Client: The target is a pectinesterase inhibitor domain-containing protein from willow (Salix), possibly just one domain of it.

Its sequence is: MEDYGFCNRVFHENMESPEIDHVGLTAIAMEQTITNATSTHEYISDLLRRTTDQSLRNVLVACENAFGIVESSFGAAMQSFHRKEYDDMLKLEQVAPRAQASCETSFTAPPSPPNPLLERNREMRILITMAIVSGKEILKF

The starting design, an 82-residue minibinder, is: MDERRRRFRRRRRRRRLRRRARERRREREDDDDDDDDEDEEDRREELKEILEEMFREIAKYLGGDVSEDDREFAIKIFFRFA

Predicted starting complex, target first:
């Protein structure tokens, strides 16, 4: 759980922020997706340095590739977003769900090693969905 | 389904009314407190609508209901920068 001091700072910053609309929410979701993917990529790299079990290593390599794809696709989507090319942004964002799911699926295939990425994958799935849903709302205007 | 469209039309109507009230305010200066409250309420309703849609989409990926932890995570993200 985030500490109380952090929550207070976030609320104060939000009260001073510009008007929030679908464009702003999409930017937030995309930035958080990239941040999460970068953080998770580093976490996987650290796990690989410490993991000797080959079955877990095989899954972690697949996941490292998957989070790299999420990072790259959302980076490109962010560029389209800045150009106000929202159809292209959504096409690029739509690459990420399959990539993220491939990491999750890798943990369920035999021999099904313990999953150290369970929460990170859950959060990534939510963030990707937030960006896609909010981005689609932009196009409705 | 139809509720989302009705809420959206109400928000659009409220925005038009507030814009006209702001134009009148520039002439008078005394009637602005209610307009600020209505603008804030519209932003909150719009955010709620987006979150409800997101929770439906998230439920599709999870194969079930959206947990309270997932809802708190999503809300925290948007409130962090909203």
């Amino acid at each position: 759980m985030e500490d109380y001091g952090f929550c207070n700072r976030v609320f104060h910053e939000n009260m001073e922020s510009p008007e929030i609309d679908h464009v702003g929410l999409t930017a937030i979701a995309m930035e958080q997706t990239i941040t999460n993917a970068t953080s998770t990529h580093e976490y996987i790299s650290d796990l690989l340095r410490r993991t000797t079990d080959q079955s877990l290593r095989n899954v972690l390599v697949a996941c490292e590739n998957a989070f790299g794809i999420v990072e790259s696709s959302f980076g490109a989507a962010m560029q389209s977003f800045h150009r106000k090319e929202y159809d292209d942004m959504l096409k690029l964002e739509q690459v990420a769900p399959r990539a993220q799911a491939s990491c999750e699926t890798s943990f369920t295939a035999p021999p099904s090693p313990p999953n150290p990425l369970l929460e990170r994958n859950r959060e990534m799935r939510i963030l990707i969905t937030m960006a896609i849903v909010s981005g689609k709302e932009i196009l409705k205007f | 389904m139809d509720e989302r469209r009705r809420r959206f039309r109400r928000r659009r109507r409220r925005r038009r009314l507030r814009r006209r009230a702001r134009e009148r305010r520039r002439e008078r200066e005394d009637d602005d407190d209610d307009d600020d409250d209505e603008d804030e309420e519209d932003r909150r309703e719009e955010l709620k609508e987006i979150l409800e849609e997101m929770f439906r989409e998230i439920a599709k990926y999870l194969g079930g209901d959206v947990s309270e932890d997932d809802r708190e995570f999503a809300i925290k993200i948007f409130f962090r920068f909203a």

What is the site like?

Consultant: It is mostly helical, with hydrophobic target residues such as L25, I126, L127 and M130 alongside charged ones such as R122. The binder covers it mainly with helices 2 and 3. All structures and binding outcomes here are computed predictions, not measurements.

Client: What happens with F8Y and F78K in the binder?

Consultant: The pair brings a large predicted loss. Originally, loop residue F8 touches target F141, while F78 in helix 3 rests against target L25 and M130. The new design cannot be placed reliably. Putting a charge against hydrophobic residues is the likelier cause, though neither change is tested alone. The starting design remains the current lead.

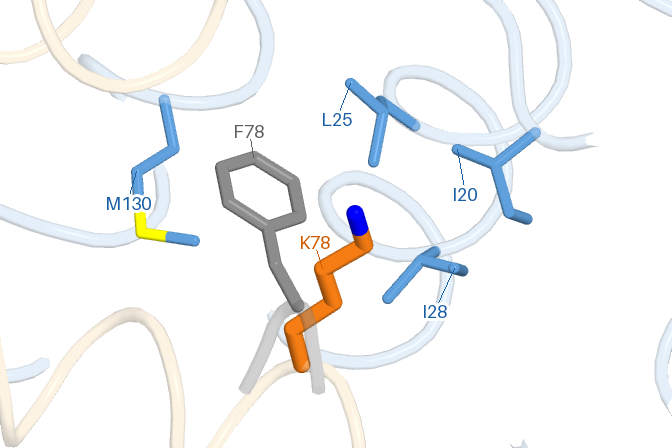
F78K overlaid on the earlier pose, with the old side chain gray, the new one orange, and target I20, L25, I28 and M130 blue. Throughout, dashed lines are the polar contacts of just the one model drawn; the text follows the consensus of the predictions, so the two can differ.

Client: What about F81L?

Consultant: Predicted binding is stronger, and this becomes the current lead. In the binder's tail, phenylalanine meets target I28, whereas leucine meets target V10. The pose shifts, bringing binder E40, L47 and E72 against target M15, I20 and F6, respectively. A smaller hydrophobic side chain may let the whole binder settle better.

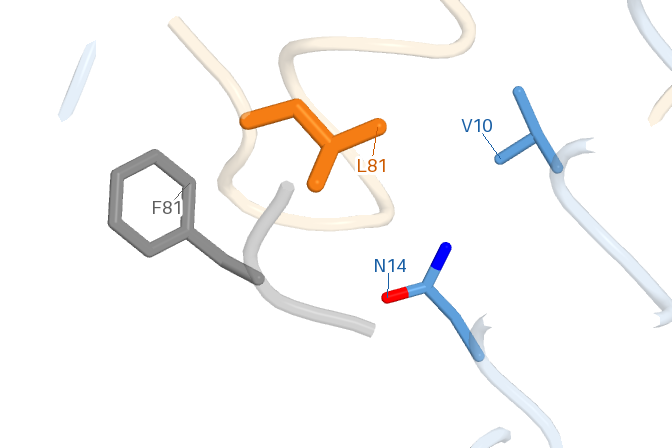
F81L near target V10 and N14, with the old binder overlaid on the new pose.

Client: And R71F?

Consultant: It is expected to hurt, so R71 stays. This helix 3 arginine has no consistent partner, while phenylalanine reaches target Y4 and C7. Binder I58 also gains target I126, but binder E40 and I75 lose target M15 and C7. The ring may be displacing more useful contacts.

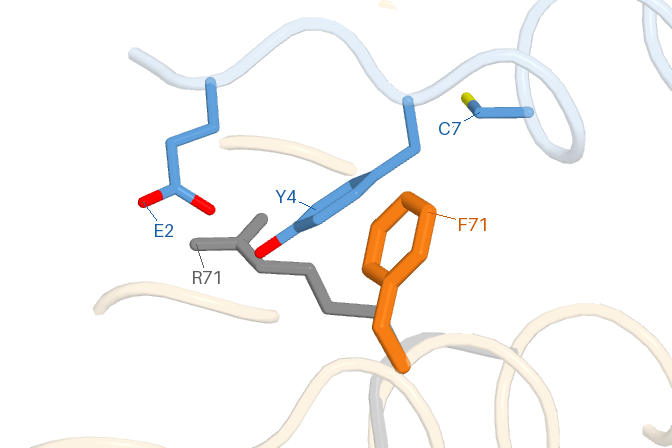
R71F beside target E2, Y4 and C7.

Client: How does E49Y fare?

Consultant: Predicted binding is about the same, and the change is not kept. Neither side chain engages the target consistently from this helix 2 position. Contacts come and go elsewhere, with no evident net benefit.

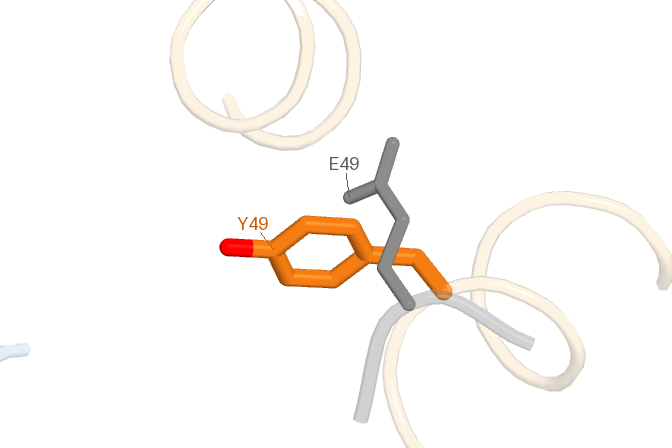
E49Y, with no target residue close enough to draw.

Client: What do R12W and R80I do together?

Consultant: Their predicted effect is negative, and both are dropped. In the current lead's loops, R12 grazes target F141, while R80 lies against target I28 and forms a salt bridge with E31. Isoleucine cannot pair charges that way, which may matter, but the new placement is uncertain and the bulky tryptophan could contribute.

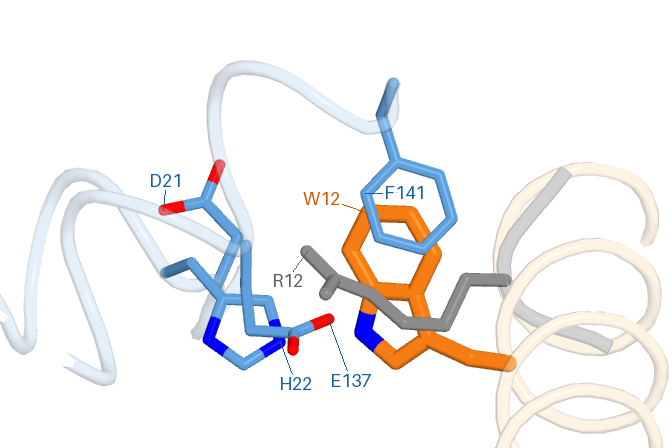
R12W with target D21, H22, E137 and F141.

Client: What comes of Y61E?

Consultant: The predicted effect is neutral, so the current lead stands. The helix 2 tyrosine rests on target T129; glutamate only brushes target R125 and T129, while binder I58 gains target I126. The aromatic ring seems dispensable.

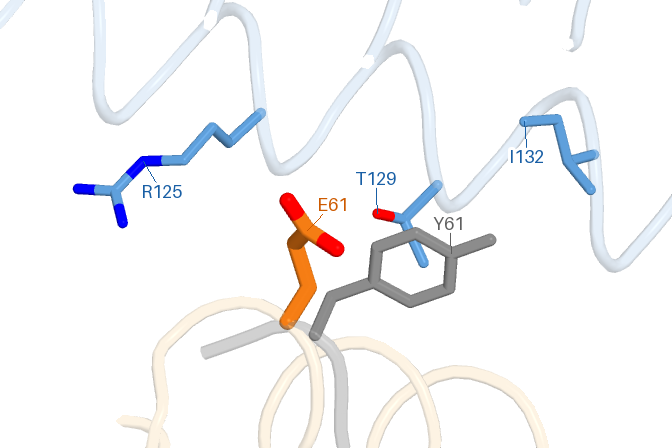
Y61E near target R125, T129 and I132.

Client: And R9K?

Consultant: Predicted binding is essentially unchanged, and R9 stays. The loop arginine touches target F141, whereas lysine sits near target K140. Like charges repel, but a loop may be loose enough to tolerate that.

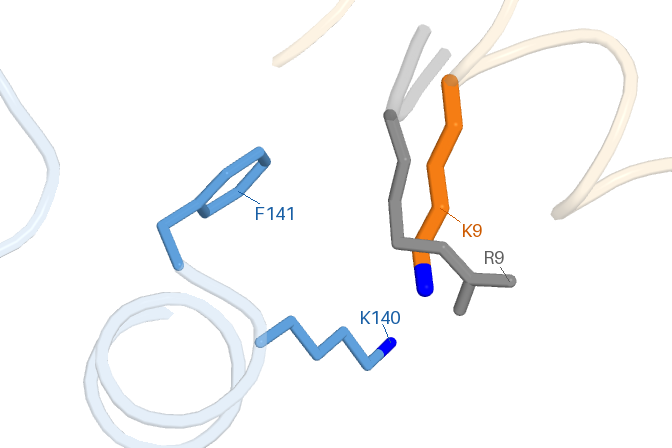
R9K beside target K140 and F141.

Client: How about L47I with I50M?

Consultant: That is a predicted gain, and both enter the current lead. In helix 2, L47 touches target F11 and I20, while isoleucine meets M15, I20, D21 and L25. Binder I50 only skims target H22 and L25, but the longer, flexible methionine lies against H22, S134 and E137. Binder R43 also gains a hydrogen bond to the backbone of target M15, as binder E40 loses touch with that residue. Fuller packing plausibly helps, though the credit cannot be divided.

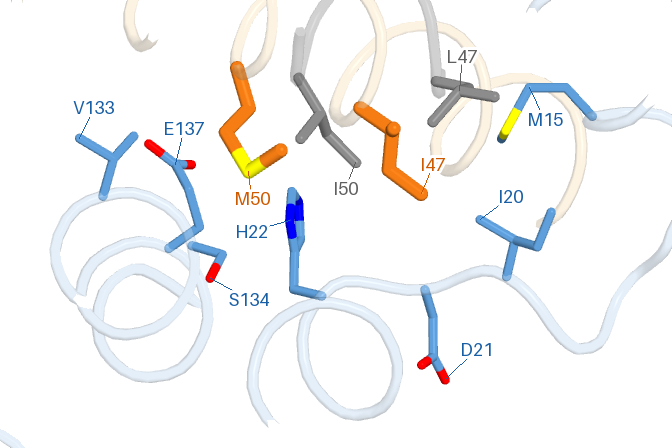
L47I and I50M among target M15, I20, D21, H22, S134 and E137.

Client: What follows from R43K and A74R?

Consultant: Predicted binding is much weaker, and neither is kept. In the current lead, R43 in helix 2 hydrogen-bonds to the target backbone at M15, S17 and I20, and A74 in helix 3 touches target M130. No dependable arrangement emerges afterward. Lysine offers fewer hydrogen-bonding options than arginine, and arginine at 74 adds bulk and charge, so either could be responsible.

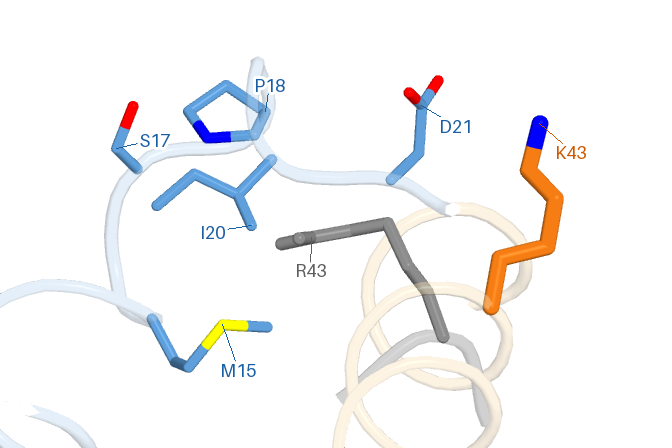
R43K overlaid on the earlier pose, near target M15, S17 and I20.

Client: What about L51V and L62V?

Consultant: They are expected to hurt badly, so both helix 2 leucines stay. L51 reaches target F11, and L62 lies along target R122 and R125. With the valines, the binder's position is unresolved. Valine is shorter and less comfortable in a helix, so lost reach or helix stability at either position could explain it.

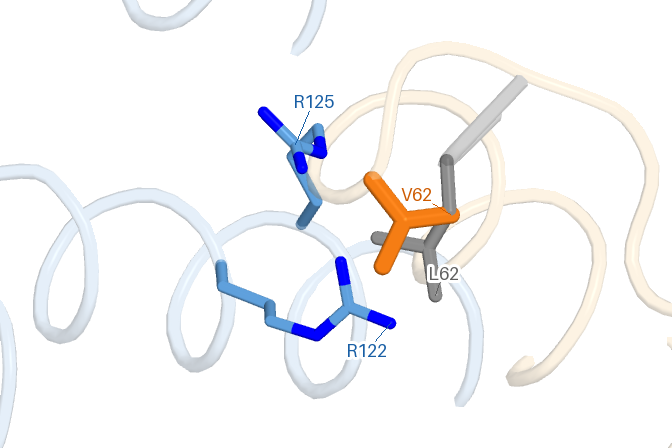
L62V overlaid on the earlier pose, beside target R122 and R125.

Client: And R71N with F73A?

Consultant: The predicted loss is large, and the current lead holds. In helix 3, R71 only grazes target E2 and C7, but F73 nestles against target E123, I126 and L127. The new contacts cannot be read reliably. Removing the ring is the more obvious suspect, although asparagine could also weaken the helix.

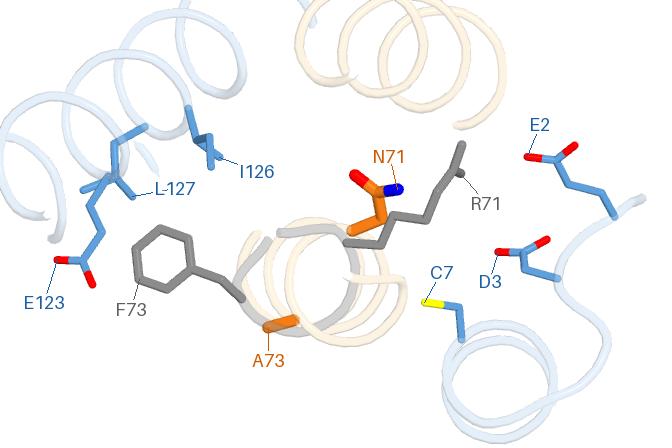
F73A and R71N overlaid on the earlier pose, with target E2, C7, E123, I126 and L127.

Client: What does I58R do?

Consultant: Its predicted effect is strongly negative, so it is discarded. From helix 2, isoleucine sits against target I126 and T129; with arginine, the binder finds no convincing fit. This spot probably has neither room for a long side chain nor a partner for its charge, especially with target R122 nearby.

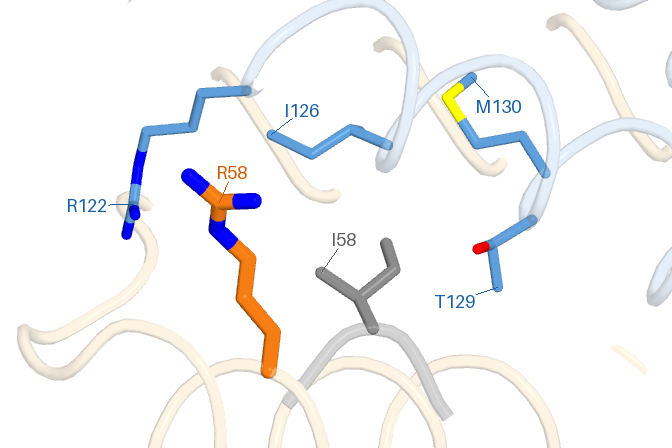
I58R overlaid on the earlier pose, among target R122, I126, T129 and M130.

Client: What about A74R by itself?

Consultant: Predicted binding is again far weaker, and the change is dropped. Alanine fits against target M130, while arginine leaves the binder without a reliable placement, probably by crowding a hydrophobic spot with charge. So A74R suffices for a large predicted loss, and the effect of R43K alone remains unknown.

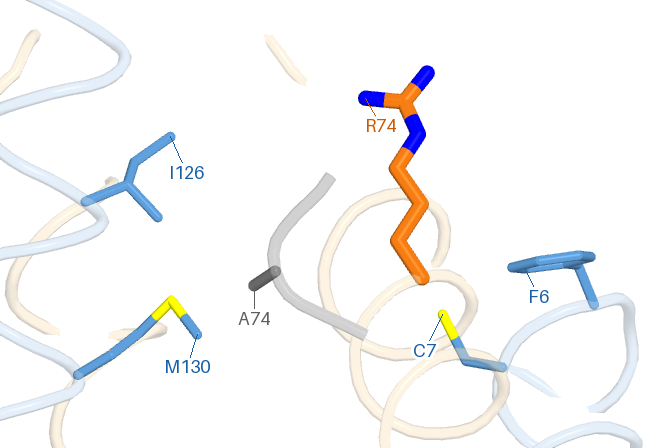
A74R overlaid on the earlier pose, near target F6, C7, I126 and M130.

Client: How do E46V and F73I fare?

Consultant: They give a large predicted loss and are set aside. Binder E46 in helix 2 has only glancing contact with target H22, whereas F73 covers target E123, I126 and L127. The new complex is too uncertain to interpret. Branched isoleucine may be a poor substitute for a flat ring, though valine could also unsettle helix 2.

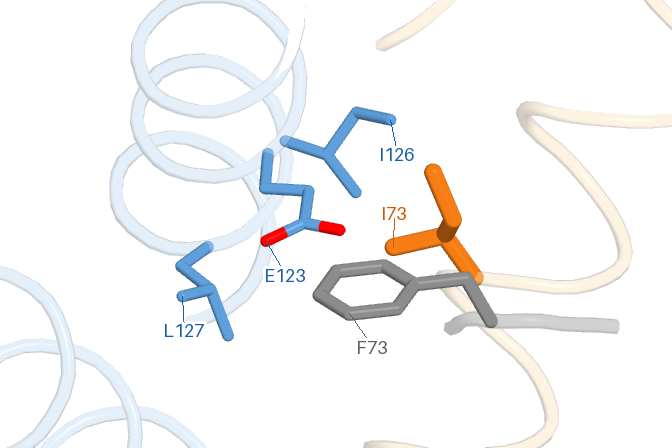
F73I beside target E123, I126 and L127.

Client: And E57W with F73M?

Consultant: This pair is expected to hurt greatly, leaving the current lead in place. Beforehand, E57 in helix 2 touches target V133 and F73 occupies its usual patch; afterward, no trustworthy pose appears. Three different replacements now point to a need for phenylalanine at 73, but each has a companion change, here a bulky tryptophan.

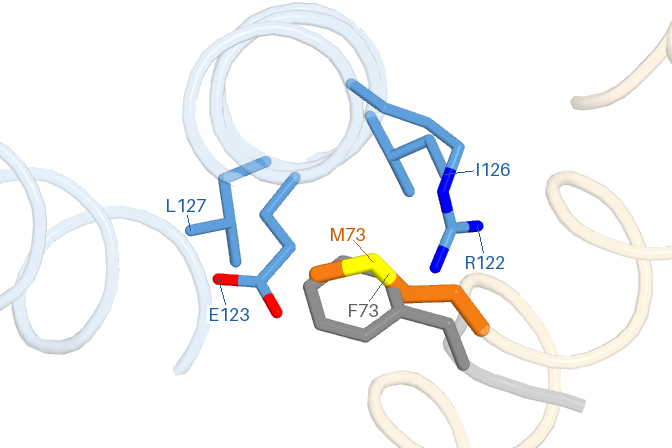
F73M with target R122, E123, I126 and L127.

Client: What happens with A74T?

Consultant: The predicted effect is positive, making this the current lead. Like alanine, threonine touches target M130. Binder F78 trades target M130 for I20, binder L51 loses target F11, and binder R80 loses its salt bridge to target E31. These contacts do not clearly explain the gain, but the position appears to accept a modest increase in size.

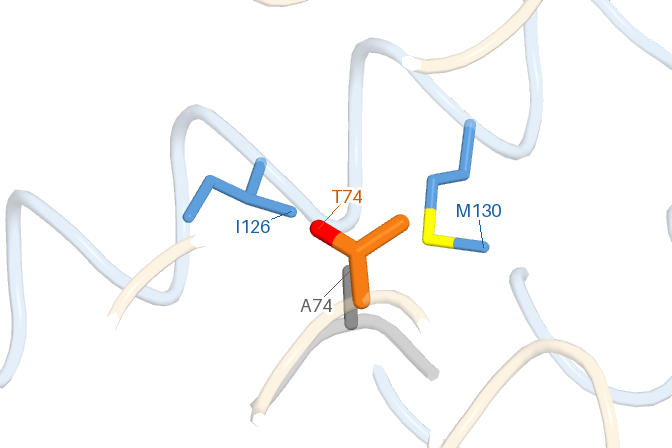
A74T next to target I126 and M130.

Client: What about E3P and Y61N?

Consultant: Together they are expected to help, and both are kept. Loop position 3 has no lasting target contact before or after. Binder Y61 hydrogen-bonds to target Q100 and leans on R125 and T129, whereas N61 makes a backbone-mediated hydrogen bond with target R125. Binder L62 and I75 gain target I126 and F11, respectively. The smaller residue may allow closer seating, though proline could contribute indirectly.

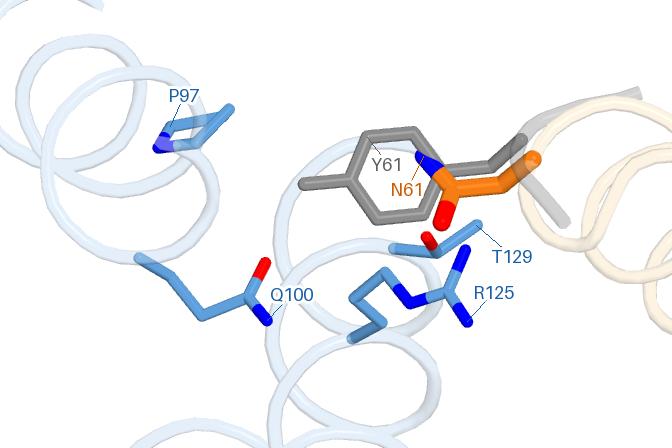
Y61N near target P97, Q100, R125 and T129.

Client: Which design is best overall?

Consultant: The one carrying E3P, L47I, I50M, Y61N, A74T and F81L. Its predicted binding is much stronger than the starting design's, and its interface is modelled with confidence.

Its sequence is: MDPRRRRFRRRRRRRRLRRRARERRREREDDDDDDDDEDEEDRREEIKEMLEEMFREIAKNLGGDVSEDDREFTIKIFFRLA

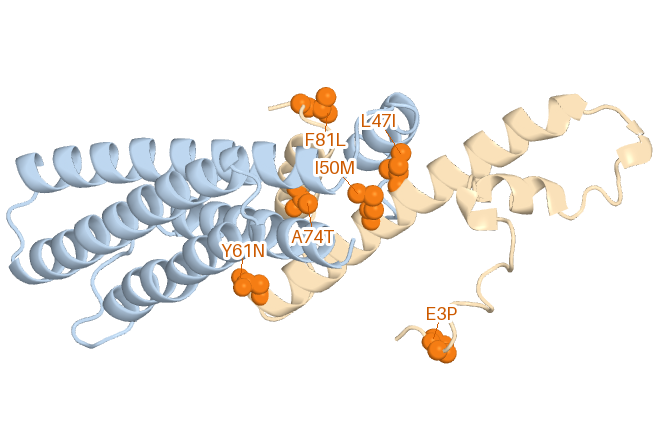
The whole final complex, with the target pale blue, the binder pale orange, and side chains that differ from the start as orange spheres.

Client: So what does this target want from a binder?

Consultant: The predictions favor two helices presenting closely fitted, largely hydrophobic faces. Binder M54, I58, L62, F73 and I77 cover the target helix running from R122 to V133, apparently best with an aromatic ring at 73. Binder I47, M50, L51 and F78 cover the target stretch from F11 to L25. On the binder, position 74 suits a compact residue, preferably threonine, 81 prefers leucine to phenylalanine, and 61 accepts a smaller polar side chain. Polar contacts complete the fit, with binder R43 bonding to the backbone of target I20 and binder D70 pairing with target R122.

The predictions argue most clearly against arginine at binder positions 58 and 74. Less certainly, because the evidence comes from paired changes, they disfavor lysine at 78, replacing F73 or R80, and shortening the leucines at 51 and 62.